Substitutions in a minibinder against a Streptomyces atratus BON domain-containing protein

The surface that the binder covered on the BON domain-containing protein from Streptomyces atratus comprised the edge of a beta sheet, part of the sheet's face, and a neighbouring helix and loop. All structures and outcomes here came from computation, and none was measured in a laboratory.

Target sequence: MHRSALLNAPIRDDAGIREEIESRILAEHFPSARNTIEVTVRNGVVNVSGRIAEADVPRLLAAVEAIDDVTEVVDHLNTVTG

Starting binder, 65 residues: SPDTEILARVEAPVETIDGERVTVPFLFLRRRGRIKMIARVDARYTNRISVDAIRAEARRQRARL

The predicted pose of the binder on its target:
């Protein structure tokens, strides 16, 4: 893909990014944690916080970073063991 | 993912709102031509380290890649 094409691509606002993470990632792939994880997006930075099993953290972060619009992630997750 | 390359794992100090220096691990990735950053900030520092402070340090570290 050419650089000029990337400059013209649609860029989602913060709310659109947050909704994709909550609906496509958390609800579909992390249903046991979706009610304990908080996602905020401000100025294009994704913040994830709340409680999640430590074993699930790499998979969650990989899914979030895979979103093309997401370039900066702050991980405040509180990992728990069972 | 097969489209993601790890560029660097670095630890750098970030200052809390009350002046404590906290070592924060940063992971820099390249995915589909874009450099991405994940900062892992211990949950006890939620609301004590501003996003702006994290971003400022990430920019300094990114410049060194």

In the starting model, the binder's third strand paired with the sheet edge, with Met37, Ala39 and Val41 making backbone hydrogen bonds to target Thr71, Val73 and Asp75. Binder Ile38 lay against target Leu61, Glu65 and Val73, while Val51, Ile54 and Arg55 of the binder's helix covered target Val45 and Val74. Binder Arg32, Arg40 and Arg55 formed salt bridges with target Asp68, Asp75 and Glu72, respectively. A script chose the substitutions, making each variant from the best binder so far, called the parent sequence.

With R31H, V51I and R55K, the binder's predicted affinity fell. In its second strand, His31 still touched target Ala66 but lacked the arginine's hydrogen bond to that backbone, and nearby binder Arg32 lost its salt bridge to target Asp68. In the binder's helix, Ile51 and Lys55 kept the contacts of the residues they replaced. The visible losses thus centred on position 31, although they did not establish the cause.

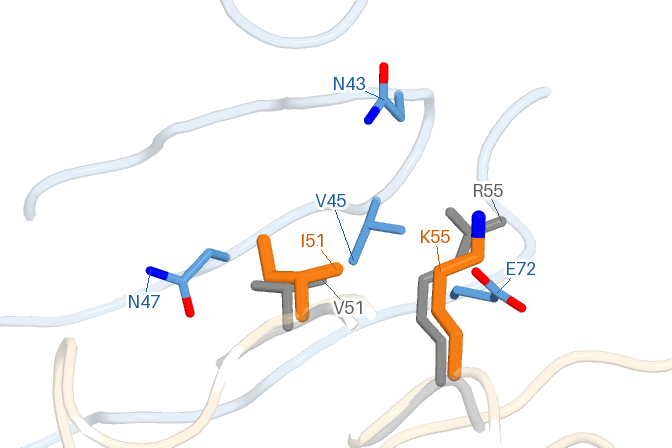
R55K and V51I beside target Asn43, Val45, Asn47 and Glu72, with old side chains in gray, new ones in orange and target residues in blue. Dashes in these pictures mark polar contacts in a single prediction; the text follows the consensus of the predictions, so the two can differ.

The R34I, A39L and R55Y variant performed far worse in the prediction than the parent sequence. It could not be placed reliably on the target, so its contacts were unknown. Binder Arg34 had hydrogen-bonded to the backbone of target Asp68, and binder Arg55 had paired with target Glu72. Removing two positive charges from an acidic site may have hurt, as may the added bulk in the paired strand.

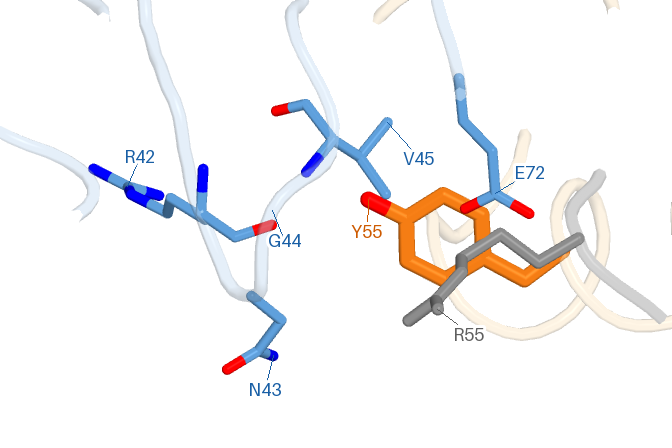
R55Y near target Arg42, Asn43, Gly44, Val45 and Glu72, with the variant laid onto the parent's pose.

The T46A and V51L variant was predicted to engage the target more strongly than the parent sequence did. In a binder loop, Thr46 had only grazed target His76, whereas Ala46 settled against it, perhaps because the smaller side chain fitted more closely. Binder Leu51 covered target Val45 as valine had. Neither substitution was tested alone, and both were carried forward.

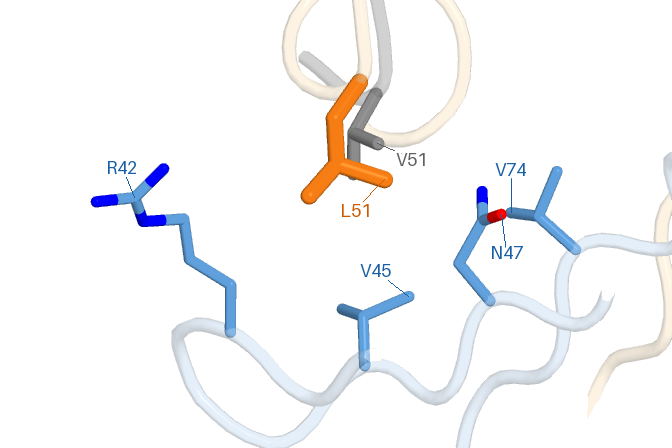
V51L beside target Arg42, Val45, Asn47 and Val74.

In the models, P25G with A43P appeared to boost binding. Binder Ala43 had skimmed target His76 and Asn78, while Pro43 rested against target Leu77 and Asn78. Proline restricts the backbone and may have steadied this loop. Binder Val41 gave up its contact with target Val74 and a hydrogen bond to target His76. Position 25, in the binder's second strand, made no lasting target contact with either residue, though an indirect effect remained possible. Both substitutions entered the parent sequence.

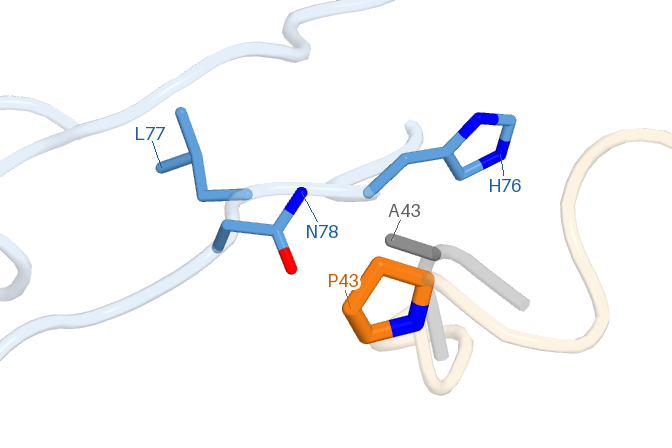
A43P beside target His76, Leu77 and Asn78.

When R40Y and I54L were introduced, predicted binding declined sharply, and no dependable complex emerged. Binder Arg40 had formed a salt bridge with target Asp75 and a hydrogen bond to the backbone of target Leu77, and neutral tyrosine could not supply that charge pairing. Leucine also changed the shape of the binder side chain covering target Val74.

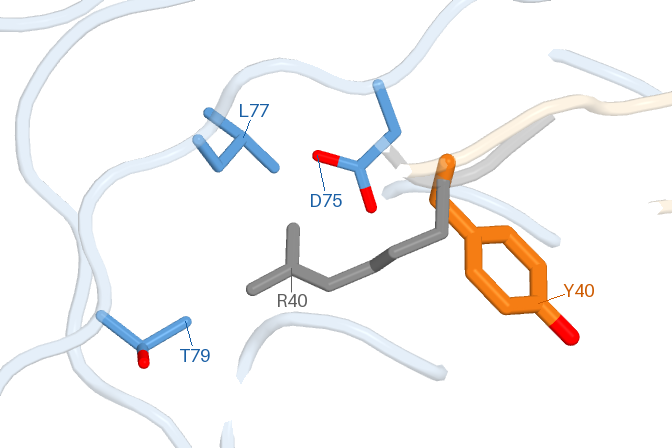
R40Y near target Asp75, Leu77 and Thr79, with the variant laid onto the parent's pose.

With M37F and A39E, the binder's computed affinity fell steeply, and its placement became uncertain. Both positions had paired with the target's edge strand through the backbone, and binder Met37 had also leaned on target Glu72. The new glutamate may have been repelled by target Glu72 and Asp75, and a rigid ring may have fitted less easily than flexible methionine.

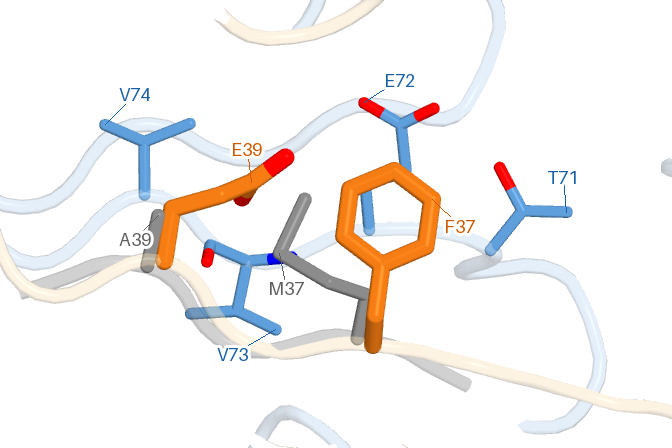
M37F and A39E with target Thr71, Glu72, Val73 and Val74.

The R31F, K36N and M37K variant was predicted to perform far worse than the parent sequence, with no trustworthy binding arrangement. Binder Lys36 had donated hydrogen bonds to the backbone of target Glu65, Ile67 and Val70, where the target helix ran into a loop. Asparagine was probably too short to do the same. The variant also replaced the side chains lying against target Ala66 and Glu72, so the blame could not be divided.

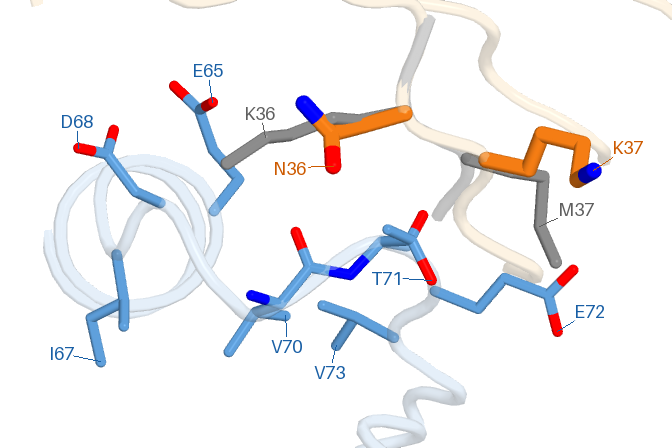
M37K and K36N near target Glu65, Ile67, Asp68 and Val70 to Val73, with the variant laid onto the parent's pose.

The L29F, I35P and M37F variant was modelled as engaging the target much less strongly than the parent sequence, and its position was unresolved. Binder Ile35 had hardly met target Thr71, but proline lacks a backbone amide hydrogen and could have distorted the third strand. The phenylalanines added bulk where binder Leu29 and Met37 had touched target Glu65 and Glu72.

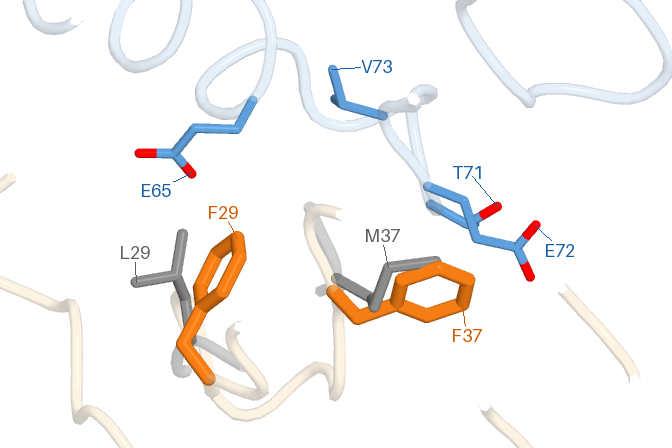
M37F and L29F with target Glu65, Thr71, Glu72 and Val73.

M37W with V41R appeared to compromise predicted binding severely. No reliable structure showed the new contacts. Both substitutions enlarged side chains in the paired strand, where binder Met37 had lain against target Glu72 and binder Val41 against target His76, so crowding along the sheet edge was a plausible cause.

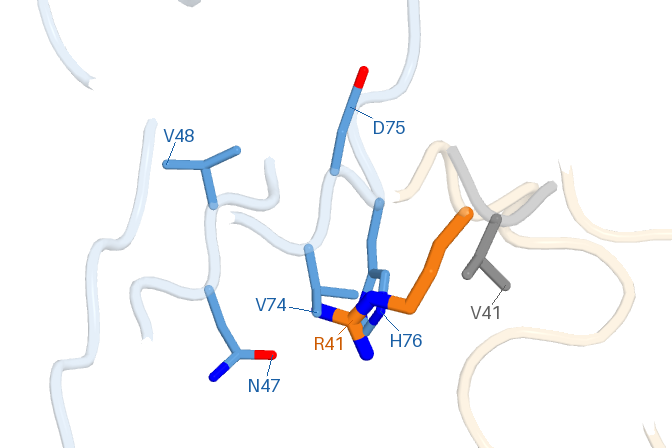
V41R near target Asn47, Val48, Val74, Asp75 and His76, with the variant laid onto the parent's pose.

When M37L and R55K went into the parent sequence, computed binding declined greatly. Binder Leu37 kept the backbone pairing and the contact with target Glu72. Binder Lys55, however, scarcely reached target Val45 or Glu72, where arginine had provided packing and a salt bridge. Arginine's longer reach may have made those contacts more dependable, but lysine had kept them in the first variant, and a cost from leucine was not excluded.

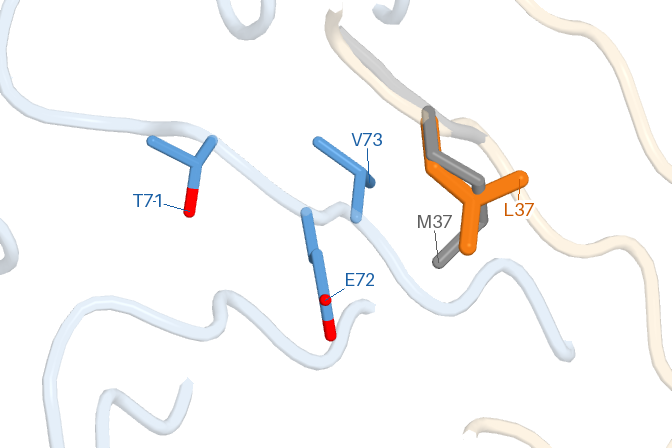
M37L beside target Thr71, Glu72 and Val73.

With A39T and A46V, expected affinity fell far below that of the parent sequence. The binder shifted on the target: its Thr39 hydrogen-bonded to target Asp69 instead of pairing with Val73 and Asp75, and its Val46 left target His76 to brush Ala9, Pro10 and Ile11. Binder Ile54 and Arg55 lost their hold on target Val74, Val45 and Glu72. One or both branched side chains may have been too large for the space alanine had occupied.

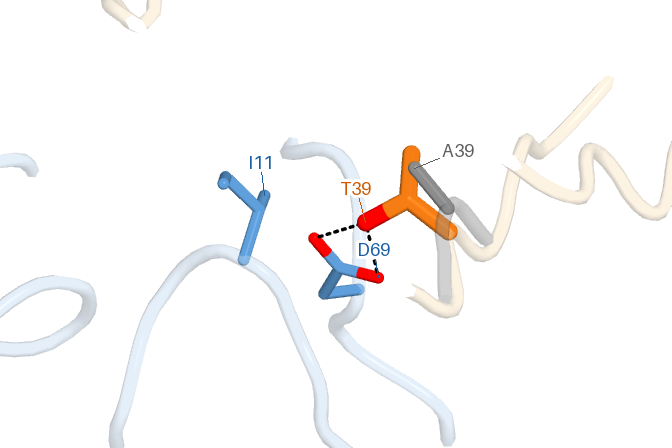
A39T near target Ile11 and Asp69, with the old binder laid onto the new pose.

The A8K, R32Q and L51V variant performed better in the prediction than the parent sequence. Lys8, in the binder's first strand, made no stable target contact, just as alanine had not. Binder Gln32 gave up the loop's salt bridge to target Asp68, and the restored Val51 still covered target Val45. Binder Lys36 gained packing against target Glu65, but the contacts did not clearly explain the improvement. All three substitutions were carried forward.

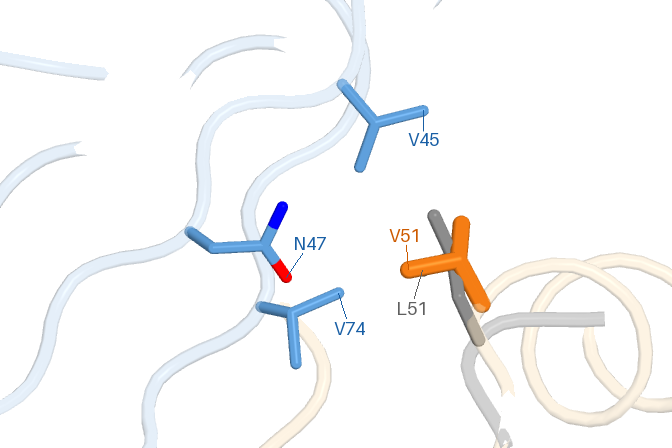
L51V beside target Val45, Asn47 and Val74.

The A39N and A46G variant was predicted to engage the target far less strongly than the parent sequence, and could not be positioned with confidence. Asparagine put a larger, polar group where binder Ala39 had paired with target Val73 and Asp75. Glycine removed the methyl group that had met target His76 and may also have loosened the binder loop.

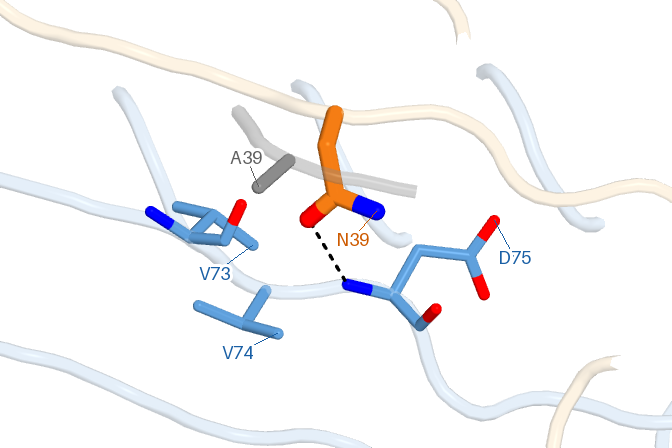
A39N with target Val73, Val74 and Asp75.

In the calculation, R31D with R55K appeared to compromise binding badly, leaving no credible complex. Binder Arg31 had rested on target Ala66, and aspartate there may have been repelled by nearby target Glu65 and Asp68. Lysine again shortened the binder side chain that had spanned target Val45 and Glu72.

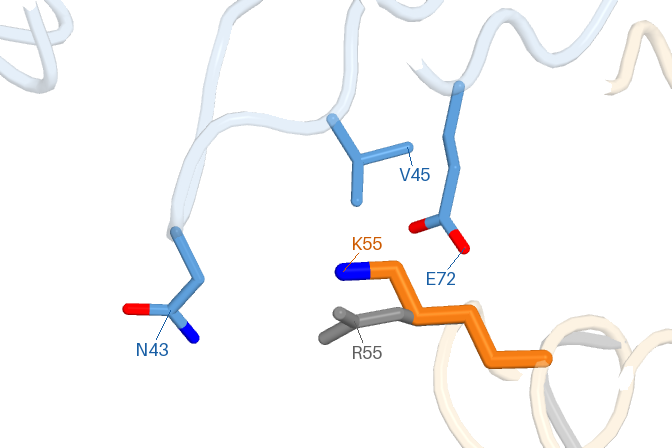
R55K near target Asn43, Val45 and Glu72, with the variant laid onto the parent's pose.

When S1F, R31L and V41I were introduced, modelled binding declined steeply, and the new contacts could not be determined. The binder's terminal Ser1 had only brushed target Glu65. Leucine removed a positive charge beside target Ala66, and isoleucine added bulk beside target His76. The earlier contacts did not single out a cause.

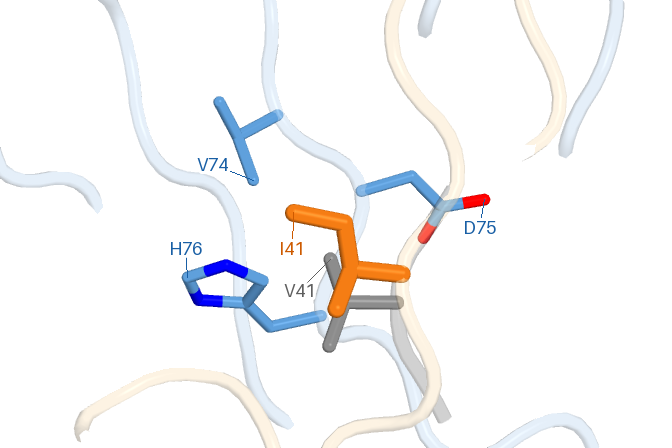
V41I with target Val74, Asp75 and His76.

With R31E and R40E, predicted affinity fell heavily, and no well-defined binding mode remained. Both substitutions reversed a binder charge. Glu40 would have faced target Asp75, the former salt-bridge partner, and Glu31 would have sat near the acidic end of the target helix, making repulsion a likely explanation.

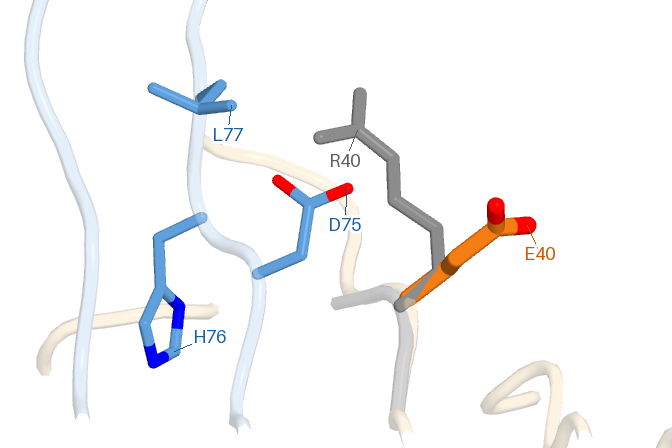
R40E near target Asp75, His76 and Leu77, with the variant laid onto the parent's pose.

The V41A and I54V variant was computed to perform far worse than the parent sequence. Binder Ala41 stayed paired with target Asp75 but no longer touched His76, while binder Val54 still met target Val74. Binder Lys36 and Pro43 lost their packing against target Thr71 and Asn78, and binder Arg40 lost its hydrogen bond to target Leu77. A new salt bridge from binder Arg31 to target Glu65 and a contact from binder Val51 to target Asn47 did not compensate. Trimming two hydrophobic side chains probably left the interface less well filled.

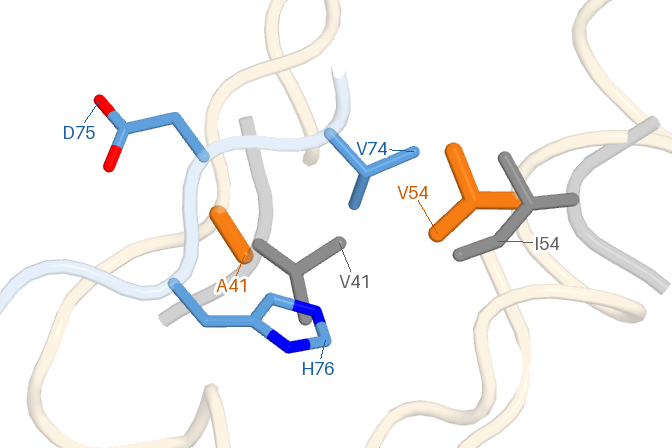
V41A and I54V beside target Val74, Asp75 and His76.

In the model, the A46L and I54M variant engaged the target much less strongly than the parent sequence did. Binder Leu46 reached target Ser49 as well as His76, and binder Met54 remained on target Val74. However, binder Val51 and Arg55 no longer packed against target Val45, and Arg55 also lost its packing against target Glu72. The larger side chains may have propped the helix away from the sheet.

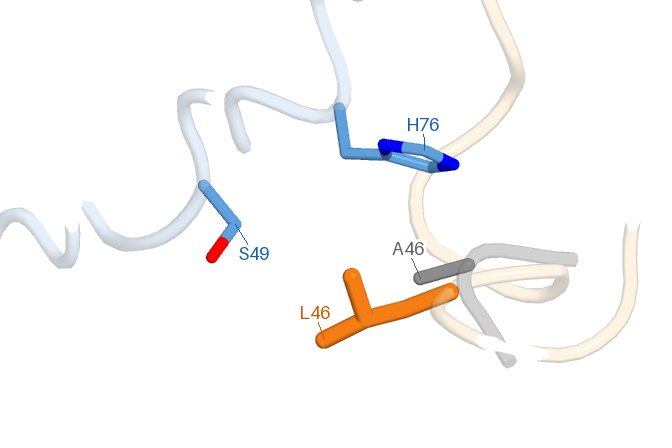
A46L beside target Ser49 and His76.

I38F with R40M appeared to compromise predicted binding greatly, and the binder had no reliable placement. Its Ile38 had fitted between the target helix and edge strand, against Leu61, Glu65 and Val73, where a phenyl ring may have been too large. Methionine kept a long side chain at binder position 40 but could not form the salt bridge with target Asp75.

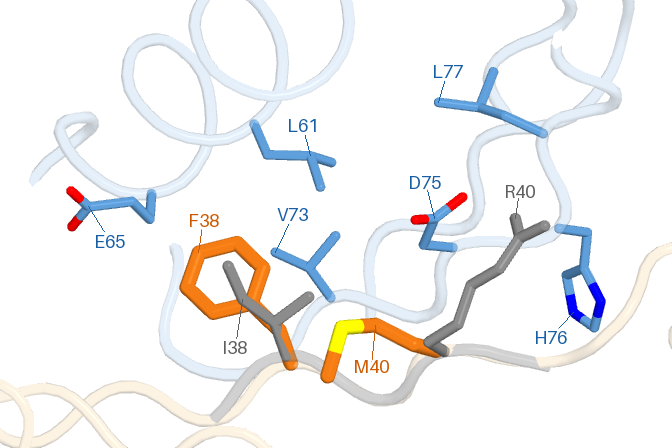
I38F and R40M near target Leu61, Glu65, Val73 and Asp75 to Leu77, with the variant laid onto the parent's pose.

The best design overall came from the A8K, R32Q and L51V variant. It differed from the start by A8K, P25G, R32Q, A43P and T46A, and was predicted to bind far better, with a confidently modelled interface.

Final binder: SPDTEILKRVEAPVETIDGERVTVGFLFLRRQGRIKMIARVDPRYANRISVDAIRAEARRQRARL

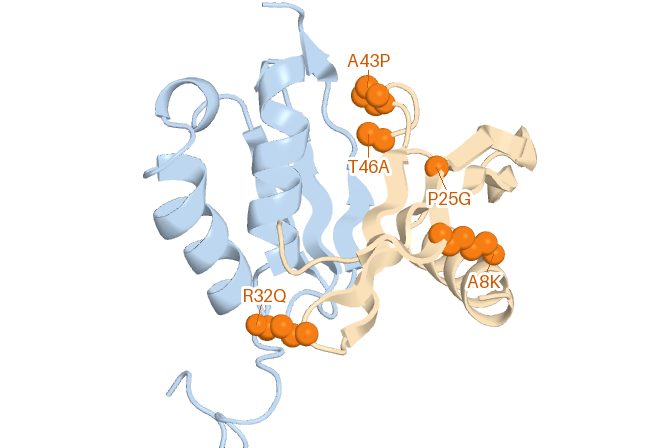
The final complex, with the target in pale blue, the binder in pale orange and side chains that differ from the start as orange spheres.

The predictions favored a binder strand paired with target Thr71, Val73 and Asp75. Along it, the preferred binder residues were a long hydrogen-bond donor at Lys36, flexible Met37, branched hydrophobic Ile38 and Val41, small Ala39, and positive Arg40 facing target Asp75. Beyond the strand, they favored compact Pro43 and Ala46 against target Asn78 and His76, and a helix presenting Ile54 to target Val74 and Arg55 to target Val45 and Glu72. Valine and leucine at binder position 51 each appeared in an improved design, and the salt bridge from binder position 32 was dispensable.

Because substitutions always came in groups, these preferences remained inferences. The predictions disfavored variants that enlarged binder Ala39, put aromatic rings or proline into the third strand, resized Val41, or replaced Ile54 or the arginines at positions 31, 40 and 55. Every improved design left the paired strand's sequence intact and kept positive side chains opposite target Glu72 and Asp75.